The target was N(4)-acetylcytidine amidohydrolase from Gammaproteobacteria, an enzyme that removes the acetyl group from N4-acetylcytidine. The chain modelled here may be a single domain of it.

Target sequence: MTFFARFEDDILAGKKTITIRDEAESHYVPGSIVTVSTLEQGRVFCQLKILSVTPVHLSQLNEFHAEQENMSLPQLKSVIQEIYPGLEQLFVIDYQIYSSNV

The starting design was a minibinder of 87 residues, built as two helices joined by a lysine-rich loop.

Starting binder: QNSASSLNRRQNALMLRRAIRYMAYMLWELRQQIAQAAQEMQQQQQQKKKKKKKKKKKKKIKKLKKLLKRAKKILKRLRQMLKQAQQ

In silico complex, binder last:
């Protein structure tokens, strides 16, 4: 599982506990352990335990989702539409830190 | 063979999805920076004291728009490649 490097500190601190993906990245199994790396460099920095994978429509995104991405809600919806043009069916993946990689 | 070709298509699609996510975020971020710079230039235009700062802001906006145009071309090509890889 990959994240932008700007999220590494928030993930390790337990401040970022969700990620929002499309269906192609919705295959994670609750209870499973995943290795996490930076998108930019592929550097592994932790392991996460998947807690849930929940289908969420774009219109159901709220201030909690926006805060998790360090954005306003309009900004979050705007960036999602840039990444996934025309997509309205999203998936919220909840997780917690399983092992910090130092 | 079909199994090796299928694996190569999946690996290429995964790499293209990562590249698209990166470039789309960069494009979105450039749009935010251009909007911010344009707002600052409009505010400075109401203050007639600093023509030199206005010229620097125009140059910055022009540079950002050039980068935006290049990023849009790259993203379009990546999306076409992803569509072909998923067939």
């Amino acid at each position: 599982m990959t994240f932008f490097a700007r999220f590494e500190d928030d993930i390790l601190a337990g401040k970022k506990t969700i990620t929002i993906r499309d269906e192609a990245e919705s295959h994670y199994v609750p209870g499973s352990i995943v290795t996490v790396s930076t998108l930019e460099q592929g550097r592994v920095f932790c392991q996460l335990k998947i807690l849930s994978v929940t289908p969420v429509h774009l219109s159901q995104l709220n201030e909690f989702h926006a805060e998790q991405e360090n954005m306003s809600l309009p900004q979050l919806k705007s960036v999602i539409q840039e990444i996934y043009p025309g997509l309205e069916q999203l998936f919220v993946i909840d997780y917690q830190i399983y092992s910090s990689n130092v | 063979q079909n199994s090796a070709s299928s694996l190569n298509r999946r690996q290429n699609a995964l790499m293209l999805r990562r590249a698209i996510r990166y470039m789309a975020y960069m494009l979105w971020e450039l749009r935010q920076q251009i909007a911010q710079a344009a707002q600052e230039m409009q505010q400075q235009q109401q203050q007639k004291k600093k023509k030199k700062k206005k010229k620097k802001k125009k140059k910055k906006i022009k540079k950002l728009k050039k980068l935006l145009k290049r990023a849009k071309k790259i993203l379009k090509r990546l999306r076409q490649m992803l569509k072909q890889a998923q067939q």

All structures and binding effects on this page were computed, and none should be taken for an experimental finding.

In the starting model, helix 1 of the binder did most of the work. Its Trp28 lay at the center of a patch on a target helix, touching Met71, Gln75, Ser78, Val79 and Glu82, with a hydrogen bond to Ser78. Tyr25 sat against the target's Phe4, Arg6 and Val79, while Ala24 met Glu82 and Ile83. Toward the start of the helix, binder residues Arg17, Arg18, Arg21 and Tyr22 faced the target's first strand and nearby loops, which offered Thr2, Phe4, the acidic Asp22 and Glu25, Leu39 and Glu40. Further along, Leu27 and Arg31 both reached target Glu82. Helix 2 contributed mainly Arg79, which bonded to the backbone of Glu82 and touched Pro85.

Each mutant below was built on the parent, meaning the best design so far, and compared with it.

### Mutant 1: R17K + L27I

Both mutations fell on helix 1 of the binder. In the parent, Arg17 formed a salt bridge with the target's Asp22, and Leu27 rested against Glu82.

Grafting R17K + L27I onto the parent was predicted to loosen its grip on the target, so the parent was kept. The model gave no reliable placement for either new side chain. Lysine kept the positive charge but was smaller than arginine, which may have made the pairing with Asp22 less secure. Leu27 changed too, so the loss could not be pinned on one position.

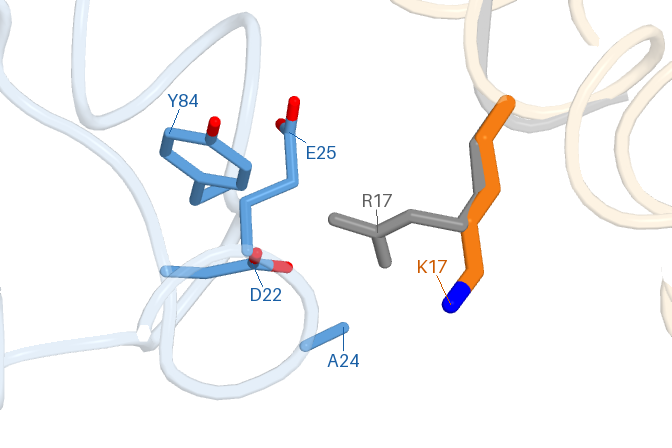
Close-up of R17K, with the old side chain in gray, the new one in orange and the target's Asp22, Ala24, Glu25 and Tyr84 in blue. In every panel, a dashed line is a polar contact in that particular model; the description keeps to bonds found in a majority of the models.

### Mutant 2: R21Y + L27I

Arg21 was one of the busiest binder residues. It hydrogen-bonded to Thr2 of the target, including its backbone, formed a salt bridge with Glu25, and lay against Phe4, Leu39 and Ile83. It also sat close to the target's own Arg21, a like charge. Leu27 again touched Glu82.

Bearing R21Y + L27I, the binder was predicted to bind the target less strongly, and the parent stayed in place. The new contacts could not be read with any confidence. Tyrosine relieved the clash of like charges but could not replace the salt bridge to Glu25, which probably mattered more. L27I may have contributed.

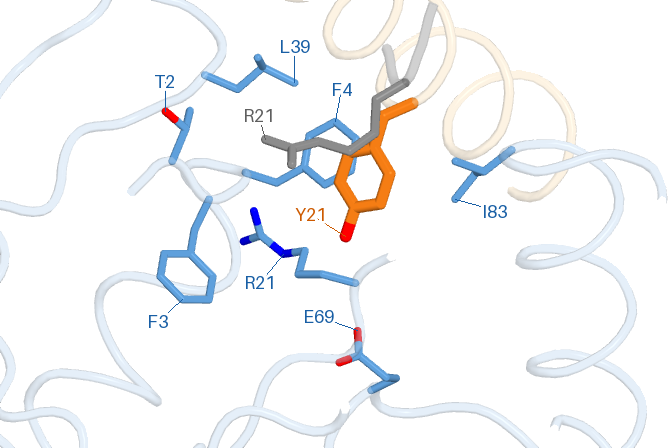
Close-up of R21Y beside the target's Thr2, Phe3, Phe4, Arg21, Leu39, Glu69 and Ile83.

### Mutant 3: L75K

Leu75 sat on helix 2 of the binder, at the margin of the interface, where it only just reached the target's Glu82.

Introduced into the binder, L75K gave a predicted affinity that was compromised, and the mutation was not carried forward. Lys75 had no dependable position in the model. A positive charge near Glu82 would look favorable on paper, so the contacts did not explain this result.

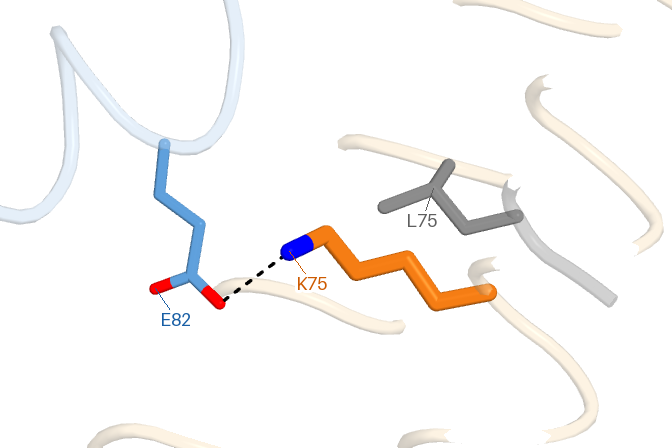
Close-up of L75K near the target's Glu82.

### Mutant 4: R17N + R21L + R31Y

Three arginines on helix 1 were replaced at once. Arg17 paired with the target's Asp22. Arg21 held Thr2 and Glu25 and lay against Phe4, Leu39 and Ile83. Arg31 formed a salt bridge with Glu82.

Owing to R17N + R21L + R31Y, the modelled complex weakened, and the parent was retained. None of the three replacements could be placed reliably. All three were uncharged, so the likely reason was the loss of positive charge opposite Asp22, Glu25 and Glu82. The mutant did not show which arginine mattered most.

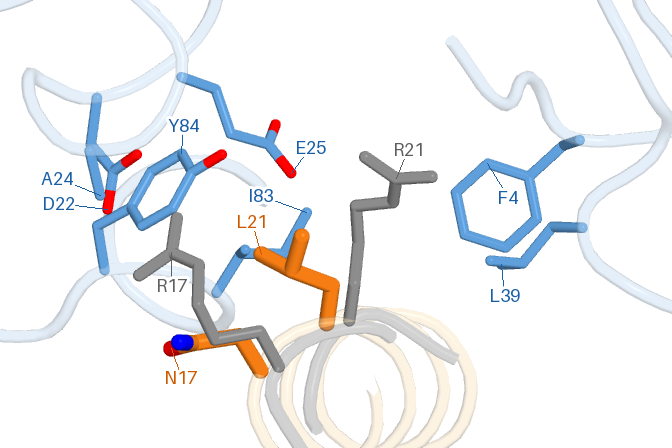
Close-up of R17N and R21L laid onto the earlier design's pose, with the target's Phe4, Asp22, Ala24, Glu25, Leu39, Ile83 and Tyr84.

### Mutant 5: R18I + W28I

Arg18 lay against the target's Thr2. Trp28 covered Met71, Gln75, Ser78, Val79 and Glu82 and hydrogen-bonded to Ser78.

Grafting R18I + W28I onto the parent was expected to loosen its hold on the target, and neither mutation was kept. No trustworthy contacts emerged for the two isoleucines. Isoleucine is greasy but much smaller than tryptophan and cannot form a side-chain hydrogen bond, so it probably filled the patch around Val79 poorly. The part played by R18I remained open.

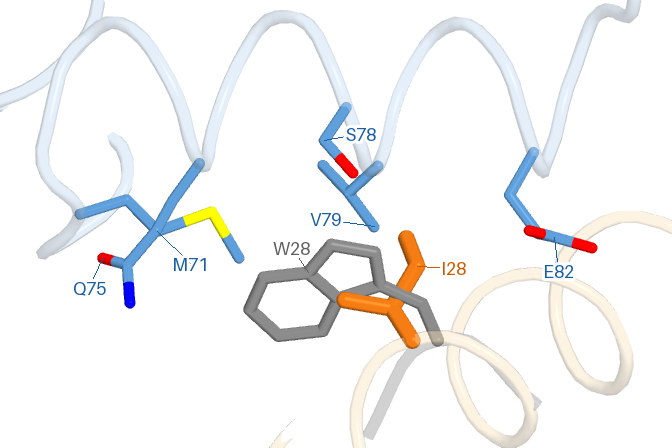
Close-up of W28I laid onto the earlier design's pose, with the target's Met71, Gln75, Ser78, Val79 and Glu82.

### Mutant 6: R17H

This mutant changed Arg17 alone, the residue whose salt bridge held the target's Asp22.

With R17H, the binder was predicted to bind the target less strongly, and the parent kept its arginine. The model was unsure where His17 went. Histidine is shorter than arginine and mostly uncharged at neutral pH, so it was probably a weaker partner for Asp22. Because nothing else changed, this loss did belong to position 17.

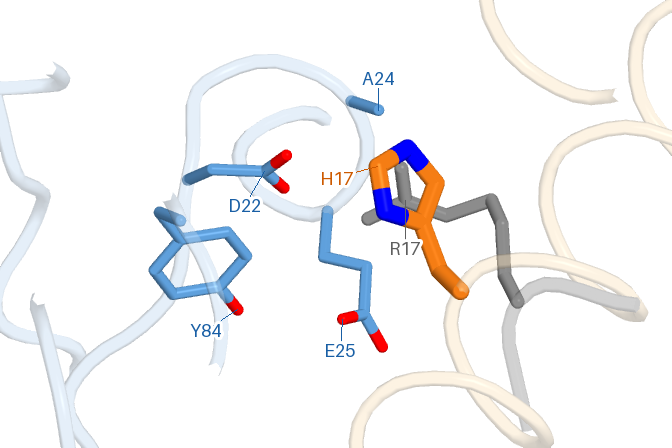
Close-up of R17H with the target's Asp22, Ala24, Glu25 and Tyr84.

### Mutant 7: R79Q

Arg79 was the main contact from helix 2 of the binder. Its side chain hydrogen-bonded to the backbone of the target's Glu82 and lay against Pro85.

The R79Q mutation gave a predicted affinity that was compromised, and it was dropped. Gln79 could not be positioned with confidence. Glutamine can still form hydrogen bonds, but it is shorter and has no charge, which may have left it a poorer match for the stretch around Glu82.

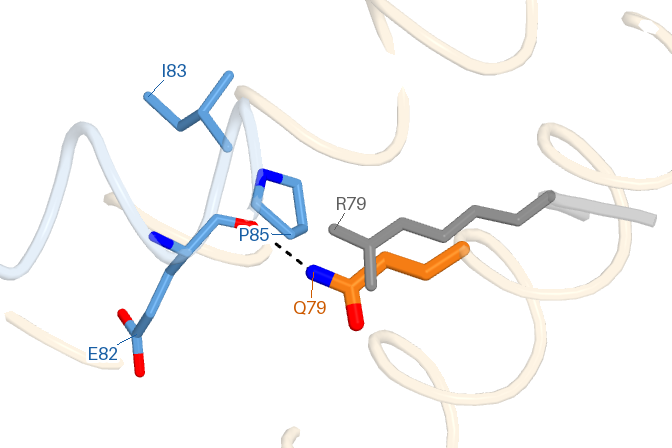
Close-up of R79Q with the target's Glu82, Ile83 and Pro85.

### Mutant 8: R31K

Arg31, further along helix 1, formed a salt bridge with the target's Glu82. Here it became lysine, another positively charged residue.

Owing to R31K, the complex was predicted to strengthen, and the mutant became the new parent. Lys31 kept the salt bridge to Glu82. That fit the need for a positive charge at this position, although the contacts did not show why lysine should do better than arginine.

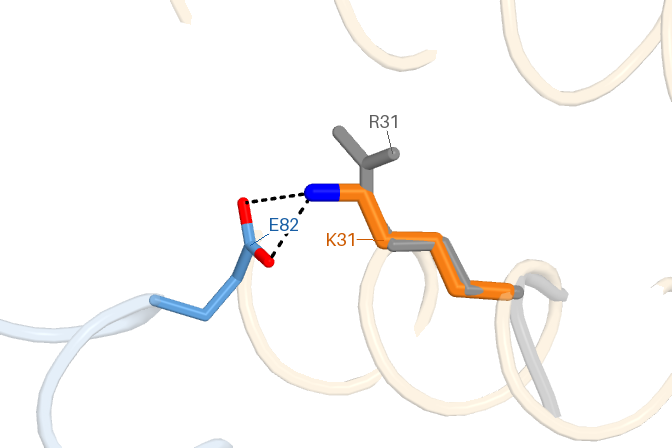
Close-up of R31K facing the target's Glu82.

### Mutant 9: W28R + Q32H

Trp28 still covered the patch from Met71 to Glu82 on the target helix, with its hydrogen bond to Ser78. Gln32, one turn further along the binder's helix, had no steady contact with the target.

Grafting W28R + Q32H onto the parent was predicted to loosen its grip on the target by a wide margin, and the parent stood. Neither new side chain had a reliable pose. Arginine is long but not aromatic, and its charge probably suited the greasy surface of Met71 and Val79 badly. Q32H could not be ruled out as a contributor.

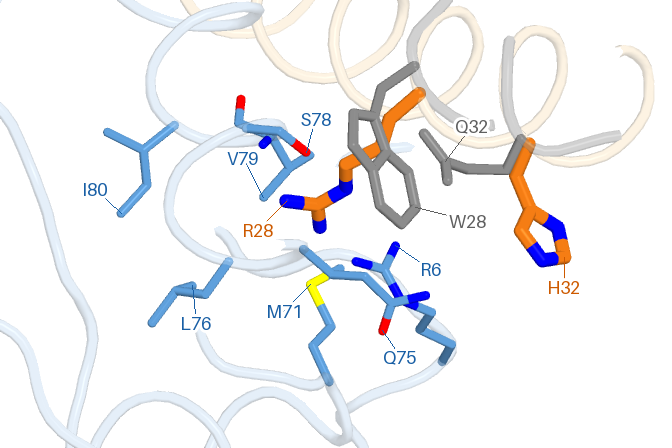
Close-up of W28R and Q32H laid onto the earlier design's pose, with the target's Arg6, Met71, Gln75, Leu76, Ser78, Val79 and Ile80.

### Mutant 10: R18Q + L27V + K57A

Arg18 rested against the target's Thr2 and Leu27 against Glu82, both from helix 1. Lys57, on helix 2, had no steady contact with the target.

Bearing R18Q + L27V + K57A, the binder was predicted to bind the target more strongly, and all three mutations entered the parent. Gln18 now lay against Leu39 instead of Thr2, Val27 kept the contact with Glu82, and Ala57 remained clear of the target. Replacing Arg18 also removed a positive charge from a region where the target has its own Arg21, which may have helped. The gain belonged to the trio and could not be divided.

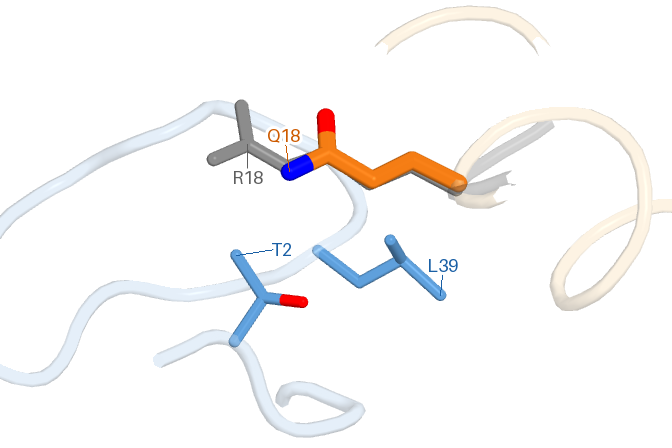
Close-up of R18Q with the target's Thr2 and Leu39.

### Mutant 11: Q42S

Gln42 sat late in helix 1 of the binder, without a steady contact to the target.

Introduced into the binder, Q42S gave a predicted affinity that was conserved, to within a small margin. The parent was left as it was. Ser42 made no steady contact either, which was in keeping with a position away from the interface.

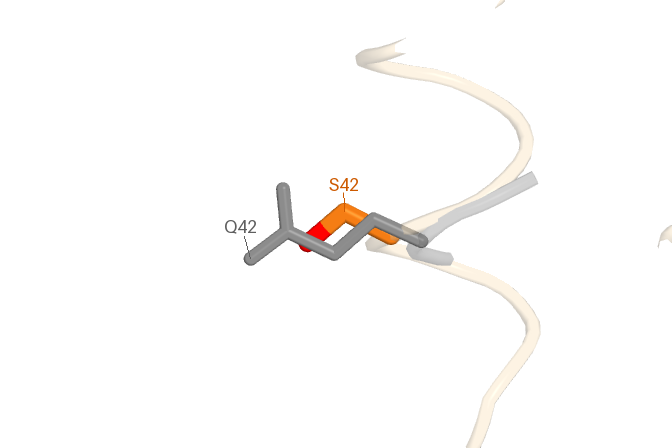
Close-up of Q42S, with no target residue close enough to be drawn.

### Mutant 12: R79E

In the current parent, Arg79 hydrogen-bonded to the backbone of both Glu82 and Ile83 of the target and still touched Pro85. This mutation reversed its charge.

Owing to R79E, the modelled complex weakened, and Arg79 stayed. Glu79 had no steady contact with the target. Its negative charge was probably repelled by Glu82. Together with R79Q, this mutant suggested that the position depended on arginine's charge or length, or both.

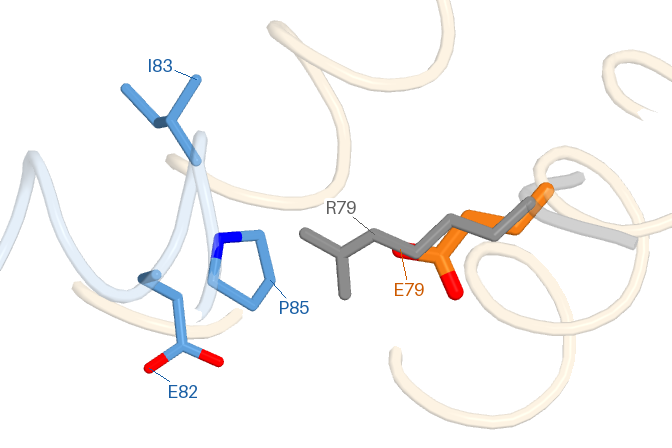
Close-up of R79E with the target's Glu82, Ile83 and Pro85.

### Mutant 13: M41I

Met41, next to Gln42 on helix 1, also lacked any steady contact with the target.

Grafting M41I onto the parent was predicted to leave its grip on the target about the same, and the mutation was not adopted. Ile41 stayed out of contact too. One greasy side chain had replaced another away from the target, so a small effect was unsurprising.

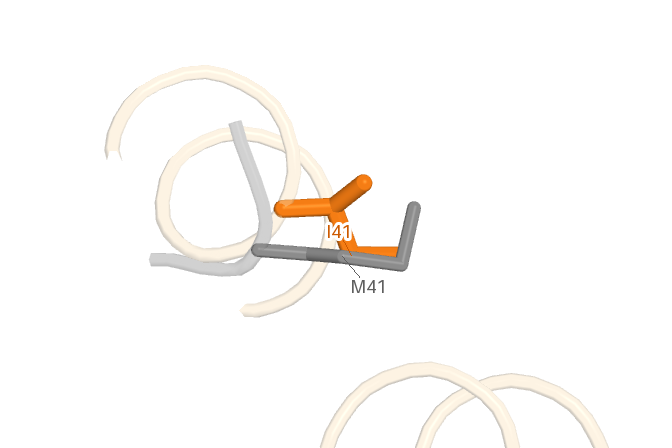
Close-up of M41I, with no target residue close enough to be drawn.

### Mutant 14: R21W + Y22E

In this parent, Arg21 hydrogen-bonded to Thr2, including its backbone, and lay against Leu39, still near the target's Arg21. Its neighbor Tyr22 touched Leu39 and Glu40.

With R21W + Y22E in place, the binder was predicted to bind the target much less strongly, and the parent was kept. Neither replacement could be placed with confidence. Glu22 put a negative charge near the target's Glu40, where repulsion was likely, while Trp21 gave up arginine's positive charge. The two effects could not be separated.

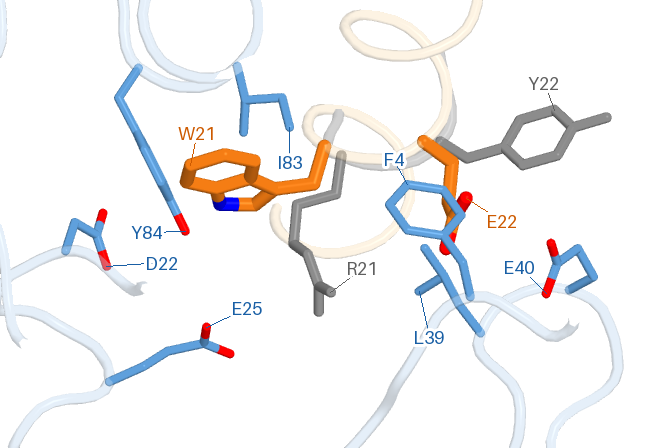
Close-up of R21W and Y22E laid onto the earlier design's pose, with the target's Phe4, Asp22, Glu25, Leu39, Glu40, Ile83 and Tyr84.

### Mutant 15: Q33E + K49P

Gln33 was on helix 1 and Lys49 in the loop between the helices. Neither had a steady contact with the target.

Introduced into the binder, Q33E + K49P gave a predicted affinity that was greatly improved, and both mutations joined the parent. Glu33 and Pro49 still did not touch the target. The change at the interface was elsewhere: Arg17 now formed a salt bridge with Glu25 as well as Asp22. How two distant mutations led to this was not evident from the contacts, and their shares in the gain were unknown.

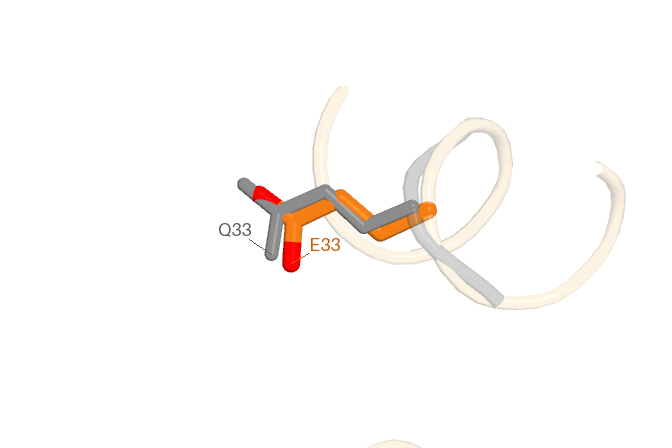
Close-up of Q33E, with no target residue close enough to be drawn.

### Mutant 16: M23E + K56G

Met23 was on helix 1 and Lys56 on helix 2. Both lacked steady contacts with the target, although Met23 lay between the interface residues Tyr22 and Ala24 in sequence.

Owing to M23E + K56G, the complex was predicted to stay much as before, and the parent was not replaced. Glu23 and Gly56 made no steady contacts. With both changed together, opposing small effects could not be excluded.

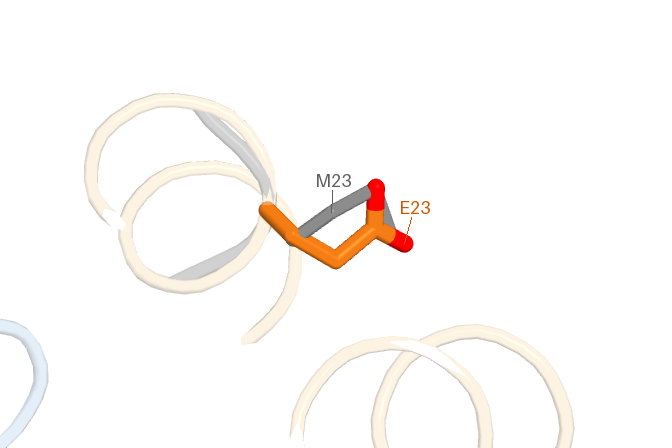
Close-up of M23E, with no target residue close enough to be drawn.

### Final design

The best design overall was the Q33E + K49P mutant, which carried R18Q, L27V, R31K, Q33E, K49P and K57A relative to the start. Its predicted binding was far stronger than that of the starting design, and its interface was modelled with confidence.

Final binder: QNSASSLNRRQNALMLRQAIRYMAYMVWELKQEIAQAAQEMQQQQQQKPKKKKKKKAKKKIKKLKKLLKRAKKILKRLRQMLKQAQQ

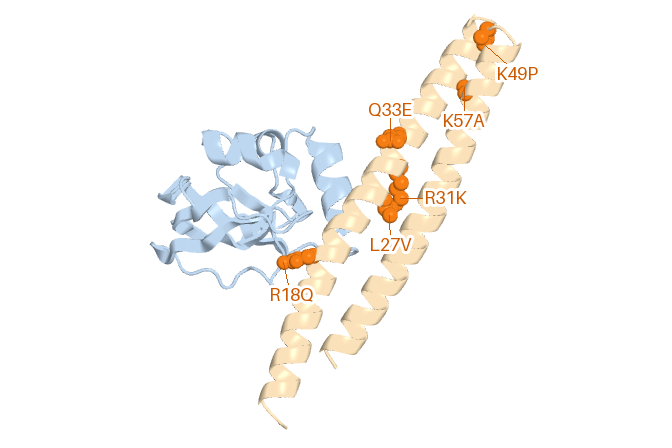
The whole final complex, with the target in pale blue, the binder in pale orange and the side chains that differ from the start as orange spheres.

### What this target wanted from a binder

The predictions favored a helix with a large aromatic residue at its center and positive charges around it. Trp28 covered the patch from Met71 to Glu82, and both mutants that lost it were predicted to be weaker, though each carried a second mutation. Tyr25 and Ala24 filled the neighboring surface in the model but were never varied.

The target's acidic residues called for positive partners. At position 17, arginine was favored over histidine when tested alone, and the mutants with lysine or asparagine there also lost ground alongside other changes. At position 21, every mutant without arginine was predicted to be weaker, again always in company. Position 31 needed a positive charge opposite Glu82, and lysine was favored over arginine. On helix 2, Arg79 was worth keeping, since both glutamine and glutamate were predicted to cost affinity on their own.

Smaller or neutral side chains were tolerated at the edges. Gln18 and Val27 belonged to a favorable trio, whereas isoleucine at position 27 appeared only in weaker pairs. What the predictions advised against was negative charge near Glu82, seen in R79E, and probably near Glu40. Leu75 was also better left alone, for reasons the contacts did not show. Finally, Q33E + K49P was a reminder that mutations out of reach of the target could still matter, even when their mechanism stayed unclear.